Q: The target is a CAP domain-containing protein from Pseudomonadales: MLITALRPRMMVLLVSIGLPAVEAASTESVPAEQWKSTGLDLLERVNAVRAAPRNCGEKLYPAAAPLAWSDRLAQAAFDHSRDMVMHNTLSHAGSDGSDLGARVSRTGYRWQAIGENIASGQVEVEKTLAGWLSSPGHCANIMNSQFTEMGAAYAMGEQGSAAIYWTQVFATAP

The starting design is a 67-residue minibinder: VNERDFPPELLARAYELARALARSGPGGRRRRVRLERIDGALAVVVEEEDERGRVRPASTVAMRPER

Computed backbone of the complex, before any changes:
């Protein structure tokens, strides 16, 4: 029986409540005002980039109108960043089987077109954006003139093995 | 993806984008571009090879037919 070997020692260790349970600082989730503030900073940088023509790979994209912030798109982005942190997985597929369309639609956002950029590893918004701009597919999403709104977020894992996951969501409202 | 489910003009836009993204990779990274259906829309999905040779999702764009 494979249960017996772990139970006695694990149970005693768990019952050893003498541990100072106060250490939680390294396990805190990023507050909503912090990741949203960073997402708004990203939006300003994205709009600066959209203001001039840019090559995404070999294709030249003309300047595009500035994007407006959407709290619903930001919520979809944050939920997905958290999901990626919790599962240590960089994927456009959610752990619940959701795709981008489902995640955006369940916020109540009605959309004609949507796009998503994801990344992991960089803690700085400027470096995350630079990484996306150097990738033709991500760059094409950023320069897409059909999009009118954006939301973005990041989430972090716990201290010691933390990974940072970014999600940027674009949309065209009907 | 079943192409009959989408208007020809939408397919043409998706294929043009897919070709552009597949060709614009002289930066040494390999890319795979595919079409998918997501939430009733036609999606162009781009995956890029990371520095260790693993294919990673890079970007997704989905569009619905115009009314």
């Amino acid at each position: 029986m494979l249960i017996t070997a772990l139970r006695p020692r694990m149970m005693v260790l768990l019952v050893s409540i003498g541990l100072p349970a106060v250490e939680a600082a390294s396990t805190e989730s990023v507050p909503a005002e912090q990741w949203k503030s960073t997402g708004l900073d990203l939006l300003e940088r994205v709009n600066a980039v959209r203001a001039a023509p840019r090559n995404c790979g070999e294709k030249l994209y003309p300047a595009a109108a500035p994007l407006a912030w959407s709290d619903r798109l930001a919520q979809a982005a944050f939920d997905h960043s958290r999901d990626m942190v919790m599962h240590n997985t960089l994927s456009h597929a959610g752990s619940d089987g959701s795709d981008l369309g489902a995640r955006v639609s369940r916020t109540g956002y009605r959309w004609q077109a949507i796009g998503e950029n994801i990344a992991s590893g960089q803690v700085e918004v400027e470096k995350t954006l630079a990484g996306w701009l150097s990738s033709p597919g991500h760059c094409a999403n950023i320069m897409n003139s059909q999009f009118t709104e954006m939301g973005a977020a990041y989430a972090m894992g716990e201290q010691g093995s933390a990974a940072i996951y970014w999600t940027q969501v674009f949309a065209t409202a009907p | 993806v079943n192409e009959r489910d989408f208007p020809p003009e939408l397919l043409a836009r998706a294929y043009e984008l897919a070709r552009a993204l597949a060709r614009s990779g002289p930066g040494g990274r390999r890319r795979r571009v595919r079409l998918e259906r997501i939430d009733g829309a036609l999606a162009v999905v781009v995956e890029e090879e990371d520095e260790r040779g693993r294919v990673r999702p890079a970007s997704t764009v989905a569009m619905r037919p115009e009314r």

How does it sit?

A: The structures here are modeled, so read every effect on binding as a prediction rather than a measurement. The binder's third strand runs along a target strand, with binder T60, A62 and R64 making backbone hydrogen bonds to target E116, I114 and Q112, respectively. Binder D39 and A41 rest against target W111, while binder S24 and R31 meet target P136.

Q: What does V61N do?

A: It ranks worse than the start. Binder V61, on the third strand, lightly touches target I114, G115, N141, N144 and F147. With asparagine, the binder has no reliable placement, perhaps because a polar residue with a weaker preference for strands unsettles this segment.

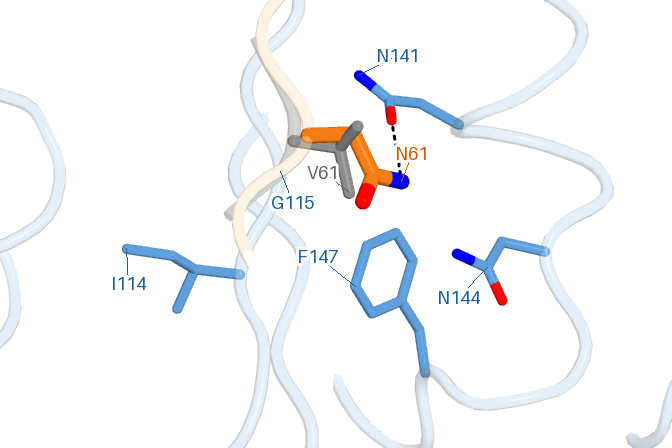
V61N beside target I114, G115, N141, N144 and F147, with the old side chain gray, the new one orange and the target's residues blue. Throughout, dashed lines are the polar contacts of just the one model drawn; the text follows the consensus of the predictions, so the two can differ.

Q: And T60V, next door?

A: Predicted affinity increases greatly, making this the current lead. Valine keeps threonine's packing on target H92 and its backbone bonds to target E116 and N141. Elsewhere, binder R23 gains a salt bridge to target E58 and the binder's A58 backbone bonds to target H92, while binder S24 leaves target P136. Swapping a hydroxyl for a methyl preserves the branched shape and probably suits a partly buried spot.

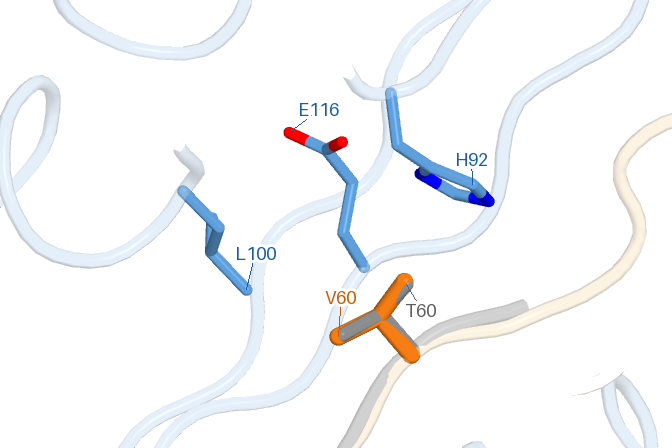
T60V with target H92, L100 and E116.

Q: How does M63L fare on that lead?

A: It ranks far worse. Both side chains only graze target Q112 and A113 from the third strand, but binder L21 loses target P136 and G137, and binder A58 loses its bond to target H92. The local contacts do not explain these distant losses.

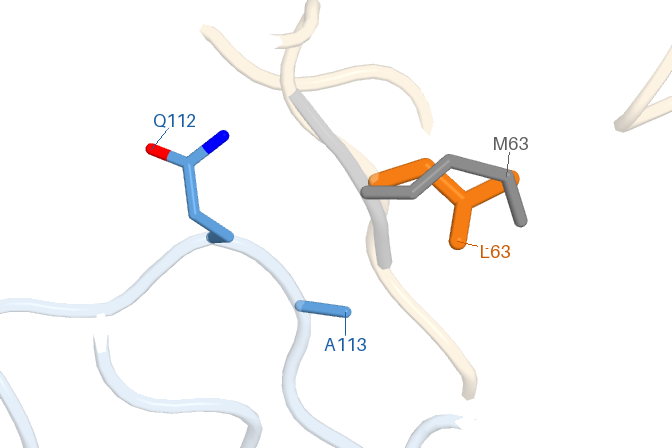
M63L with target Q112 and A113.

Q: What about A41T, on the second strand?

A: It is computed to be strongly unfavorable. Binder A41 packs against target W111, and threonine leaves the binding position uncertain. There may be room for little more than a methyl beside that ring.

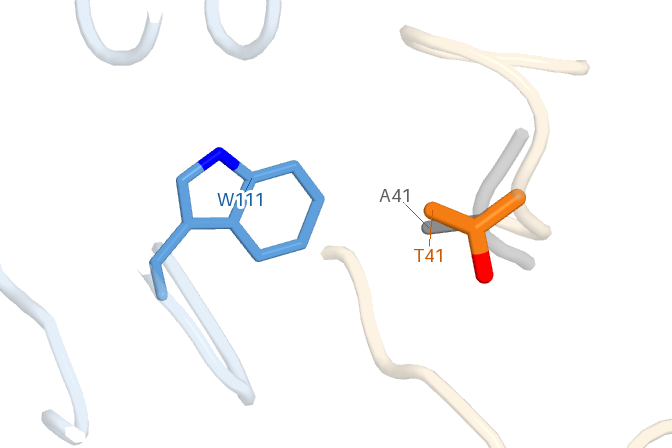
A41T with target W111.

Q: What happens with V60L?

A: The predicted effect is negative. Leucine retains valine's contacts and also reaches target L100, but the bond from binder A58 to target H92 disappears. Since both threonine and leucine trail valine, the site seems to prefer a side chain that is both nonpolar and compact.

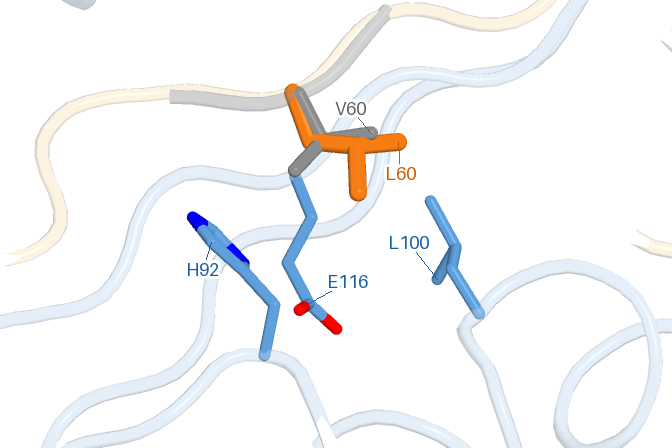
V60L with target H92, L100 and E116.

Q: And A62R?

A: This design is far inferior by the score. Binder A62 pairs its backbone with target I114, and with arginine no dependable pose emerges. A long, charged side chain probably cannot fit where the strands meet.

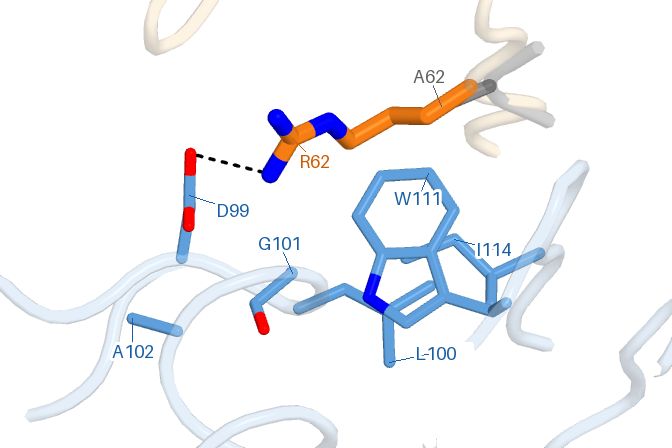
A62R with target D99, L100, G101, A102, W111 and I114.

Q: What does A20Y do in the first helix?

A: It ranks better and becomes the current lead, carrying T60V along. Alanine only brushes target K59, whereas tyrosine packs against it and hydrogen-bonds to the backbone of target C56. The ring likely spans a gap, covering the lysine's hydrocarbon stem and bringing its hydroxyl within reach of a partner.

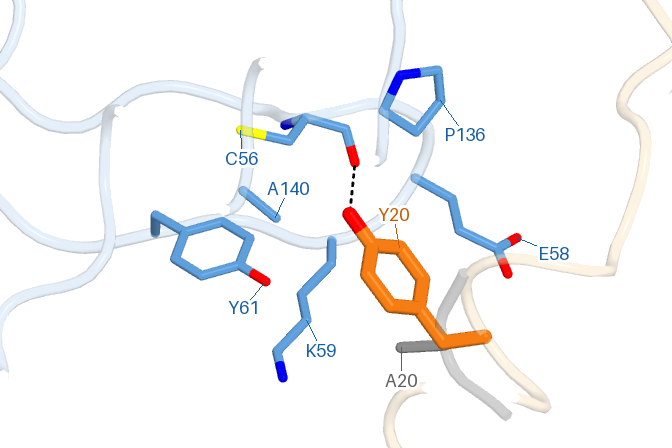
A20Y with target C56, E58, K59, Y61, P136 and A140.

Q: And G28Q, in a loop?

A: The predicted effect is positive, so the current lead is now A20Y/G28Q/T60V. Glycine has no lasting target contact, while glutamine skims target G57 and E58. Binder Y20 also gains packing on target Y61. Replacing a flexible glycine may steady the loop and the nearby helix.

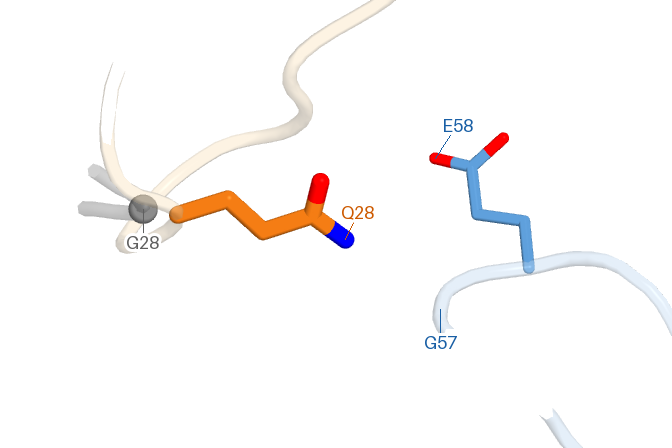
G28Q with target G57 and E58.

Q: How about P65A, just past the third strand?

A: It ranks about the same, and proline stays. Either residue bonds to target Q112 through its backbone, so the ring appears dispensable.

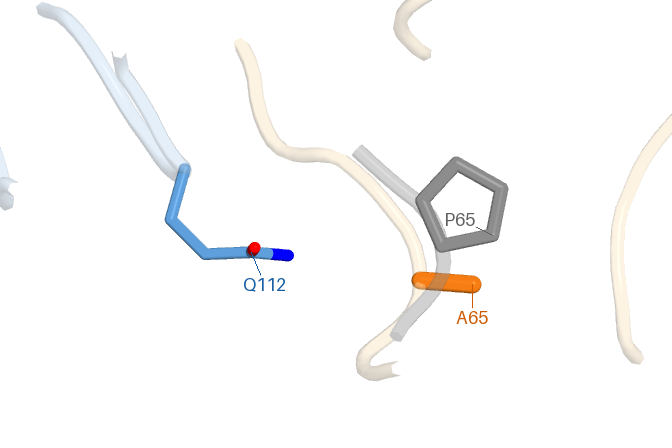
P65A with target Q112.

Q: What comes of D39G?

A: Predicted affinity is essentially unchanged, and the edit is not kept. In this binder loop, aspartate packs on target G101 and W111 and hydrogen-bonds to target S105; glycine merely grazes target D99. Those contacts may only just repay the cost of drawing a charged group out of water.

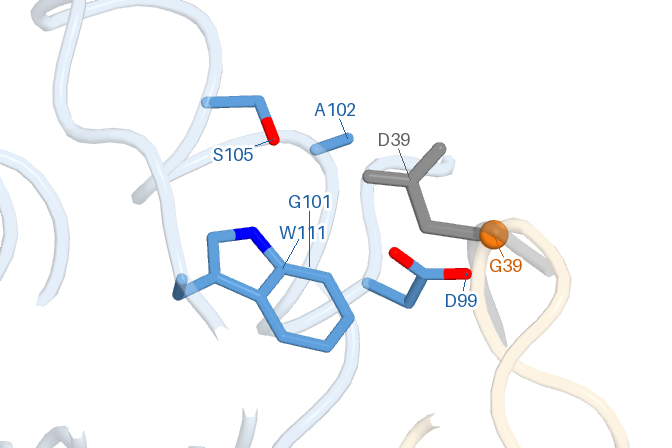
D39G with target D99, G101, A102, S105 and W111.

Q: And P57L, on the third strand?

A: Predicted affinity decreases sharply. Proline packs on target L90 and I118, while leucine meets target A119 and H138 instead. Binder V55 picks up target L90, and binder Y20 gains bonds to the backbone of target E58 and K59 but leaves target Y61. Binder A58 and S59 lose their bonds to target H92 and G137, respectively. Proline's compact, rigid ring probably keeps this stretch seated.

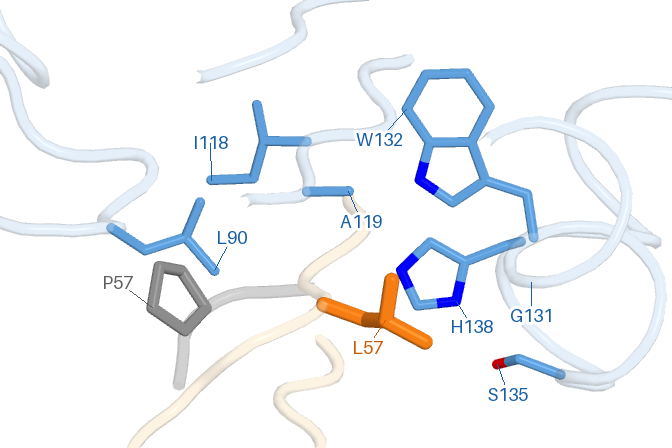
P57L, with the old binder laid onto the new pose, near target L90, I118, A119, G131, W132, S135 and H138.

Q: What does L17V do?

A: It is inferior by the score. From the first helix, leucine just reaches target Y61. Valine makes no consistent contact, and binder Y20 loses that ring too. Valine's shorter reach and poorer fit in helices could both contribute.

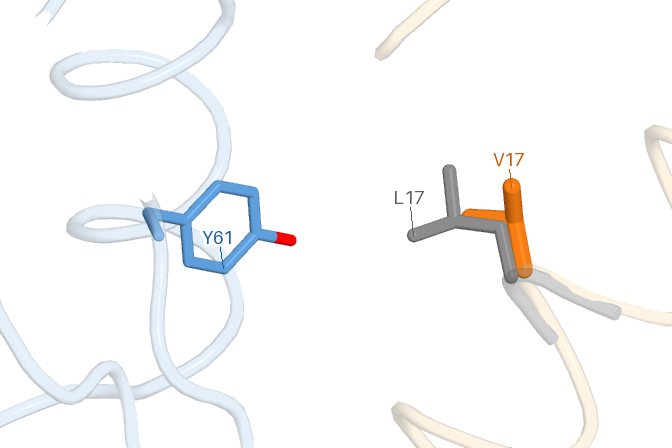
L17V with target Y61.

Q: And R64S?

A: The predicted effect is strongly negative. Binder R64 packs on target W111 and Q112, hydrogen-bonds to the W111 backbone, and uses its own backbone to bond with Q112. With serine, the model cannot place the binder with confidence. Arginine's long stem and hydrogen-bonding tip likely anchor this end of the strand.

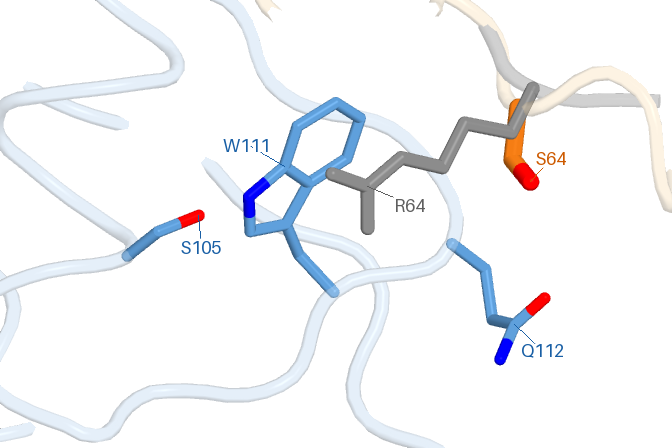
R64S with target S105, W111 and Q112.

Q: How does A58L fare?

A: It ranks far worse. The binder's A58 backbone bonds to target H92 and H138. Leucine keeps the H138 bond and packs on that ring, but loses the H92 bond. Although binder P57 gains packing on target H92, binder L21 leaves target P136 and G137, and binder E48 loses its bond to target S135. The added bulk may shift the strand.

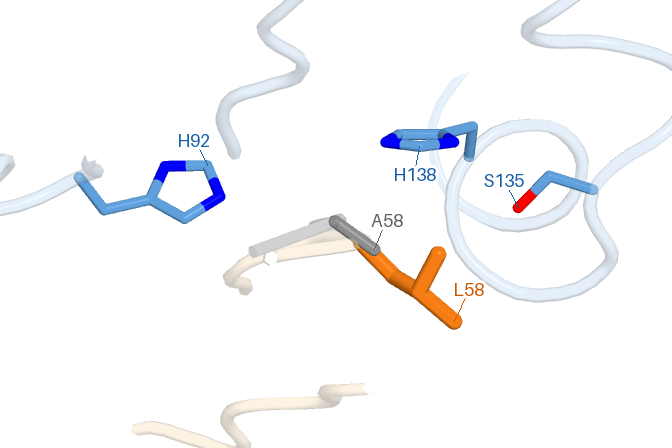
A58L with target H92, S135 and H138.

Q: What about M63W?

A: The predicted effect is neutral, so methionine stays. Tryptophan replaces light contact with packing on target A113 and a hydrogen bond to target Q146. Binder P57 gains packing on target S91 and binder S59 a backbone bond to target H92, while binder P65 loses target Q112. These changes may cancel, and bulk alone seems not to explain leucine's result here.

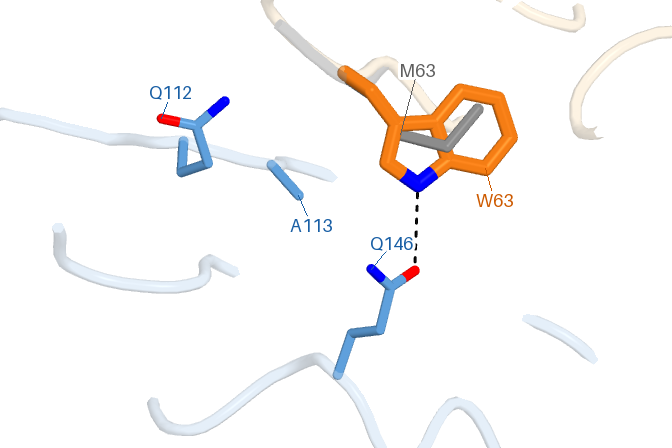
M63W with target Q112, A113 and Q146.

Q: And A58P?

A: It is computed to be highly unfavorable. Proline keeps the backbone bond to target H92 and packs there, but loses the one to target H138, plausibly because it has no amide hydrogen. The backbones of binder P57 and D39 gain bonds to target H138 and D99, respectively, and binder V46 meets target G137. Binder Y20, however, loses both target C56 and Y61.

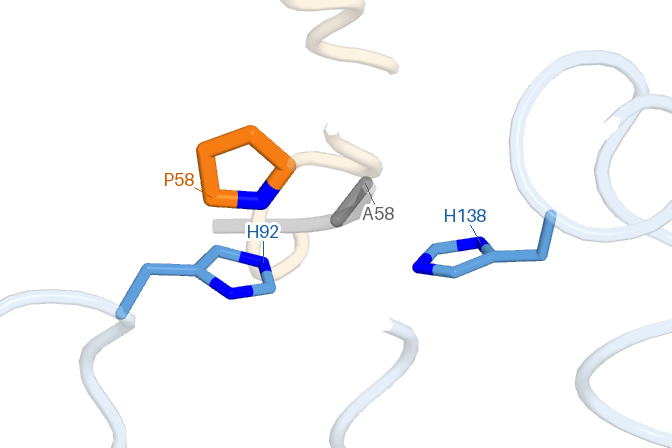
A58P with target H92 and H138.

Q: What does L17M do?

A: It is about level by the score, and leucine stays. Methionine brushes target Y61 just as leucine does. Together with valine's result, this suggests that a longer, helix-friendly nonpolar side chain suffices.

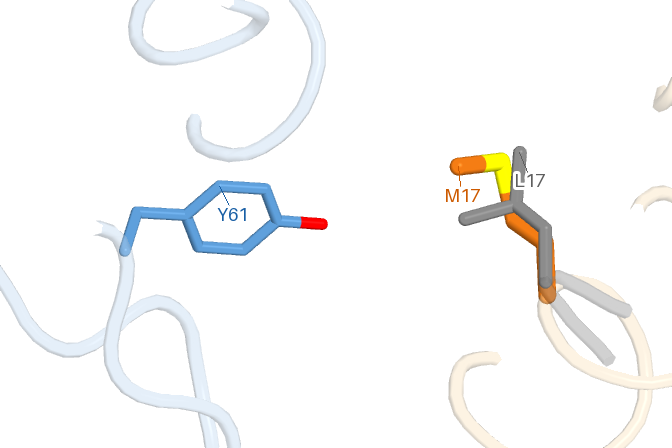
L17M with target Y61.

Q: And A58T?

A: Predicted affinity decreases steeply. Like leucine, threonine packs on target H138 and keeps that backbone bond while losing the one to target H92. Binder Y20 also leaves target Y61. All three replacements lose one histidine bond, suggesting that alanine's small size and free backbone amide let it hold both.

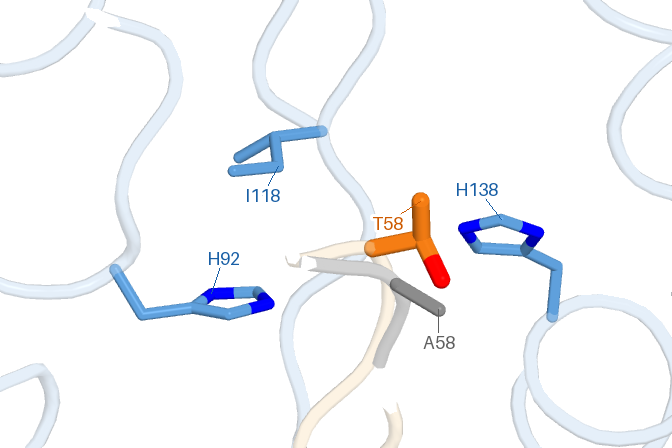
A58T with target H92, I118 and H138.

Q: Which design is best overall?

A: A20Y/G28Q/T60V, which ranks far better than the start and has a confidently predicted interface. Its sequence is: VNERDFPPELLARAYELARYLARSGPGQRRRRVRLERIDGALAVVVEEEDERGRVRPASVVAMRPER

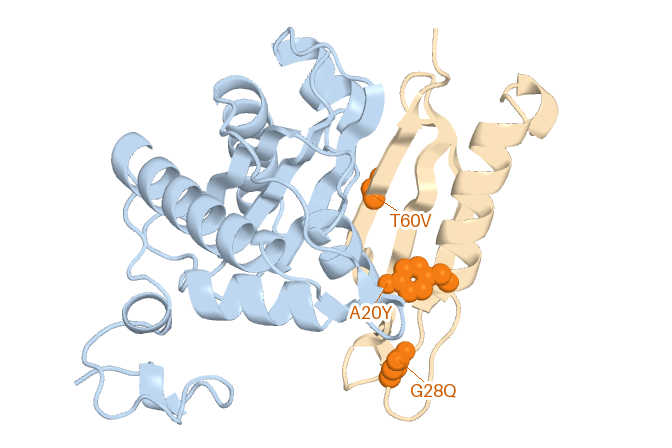
The whole final complex, with the target pale blue, the binder pale orange and the side chains that differ from the start as orange spheres.

Q: So what does this target want from a binder?

A: The predictions favor a strand whose backbone pairs with target Q112, I114 and E116 and bonds to both H92 and H138. Along that binder strand, they favor proline at 57, alanine at 58 and 62, compact nonpolar valine at 60 and 61, and arginine at 64 against target W111, with a small binder residue at 41 beside the same ring.

At a second patch, around target C56, K59 and Y61, they favor tyrosine at binder position 20, supported by leucine or methionine at 17 and glutamine at 28. Binder positions 39 and 65 tolerate the smaller residues tried, and 63 accepts tryptophan but not leucine.

The predictions argue against added bulk at binder positions 41, 58, 60 and 62, polar replacements for the two valines, and shorter side chains at 17 and 64. Extra contacts are not expected to help when they cost the strand its backbone hydrogen bonds.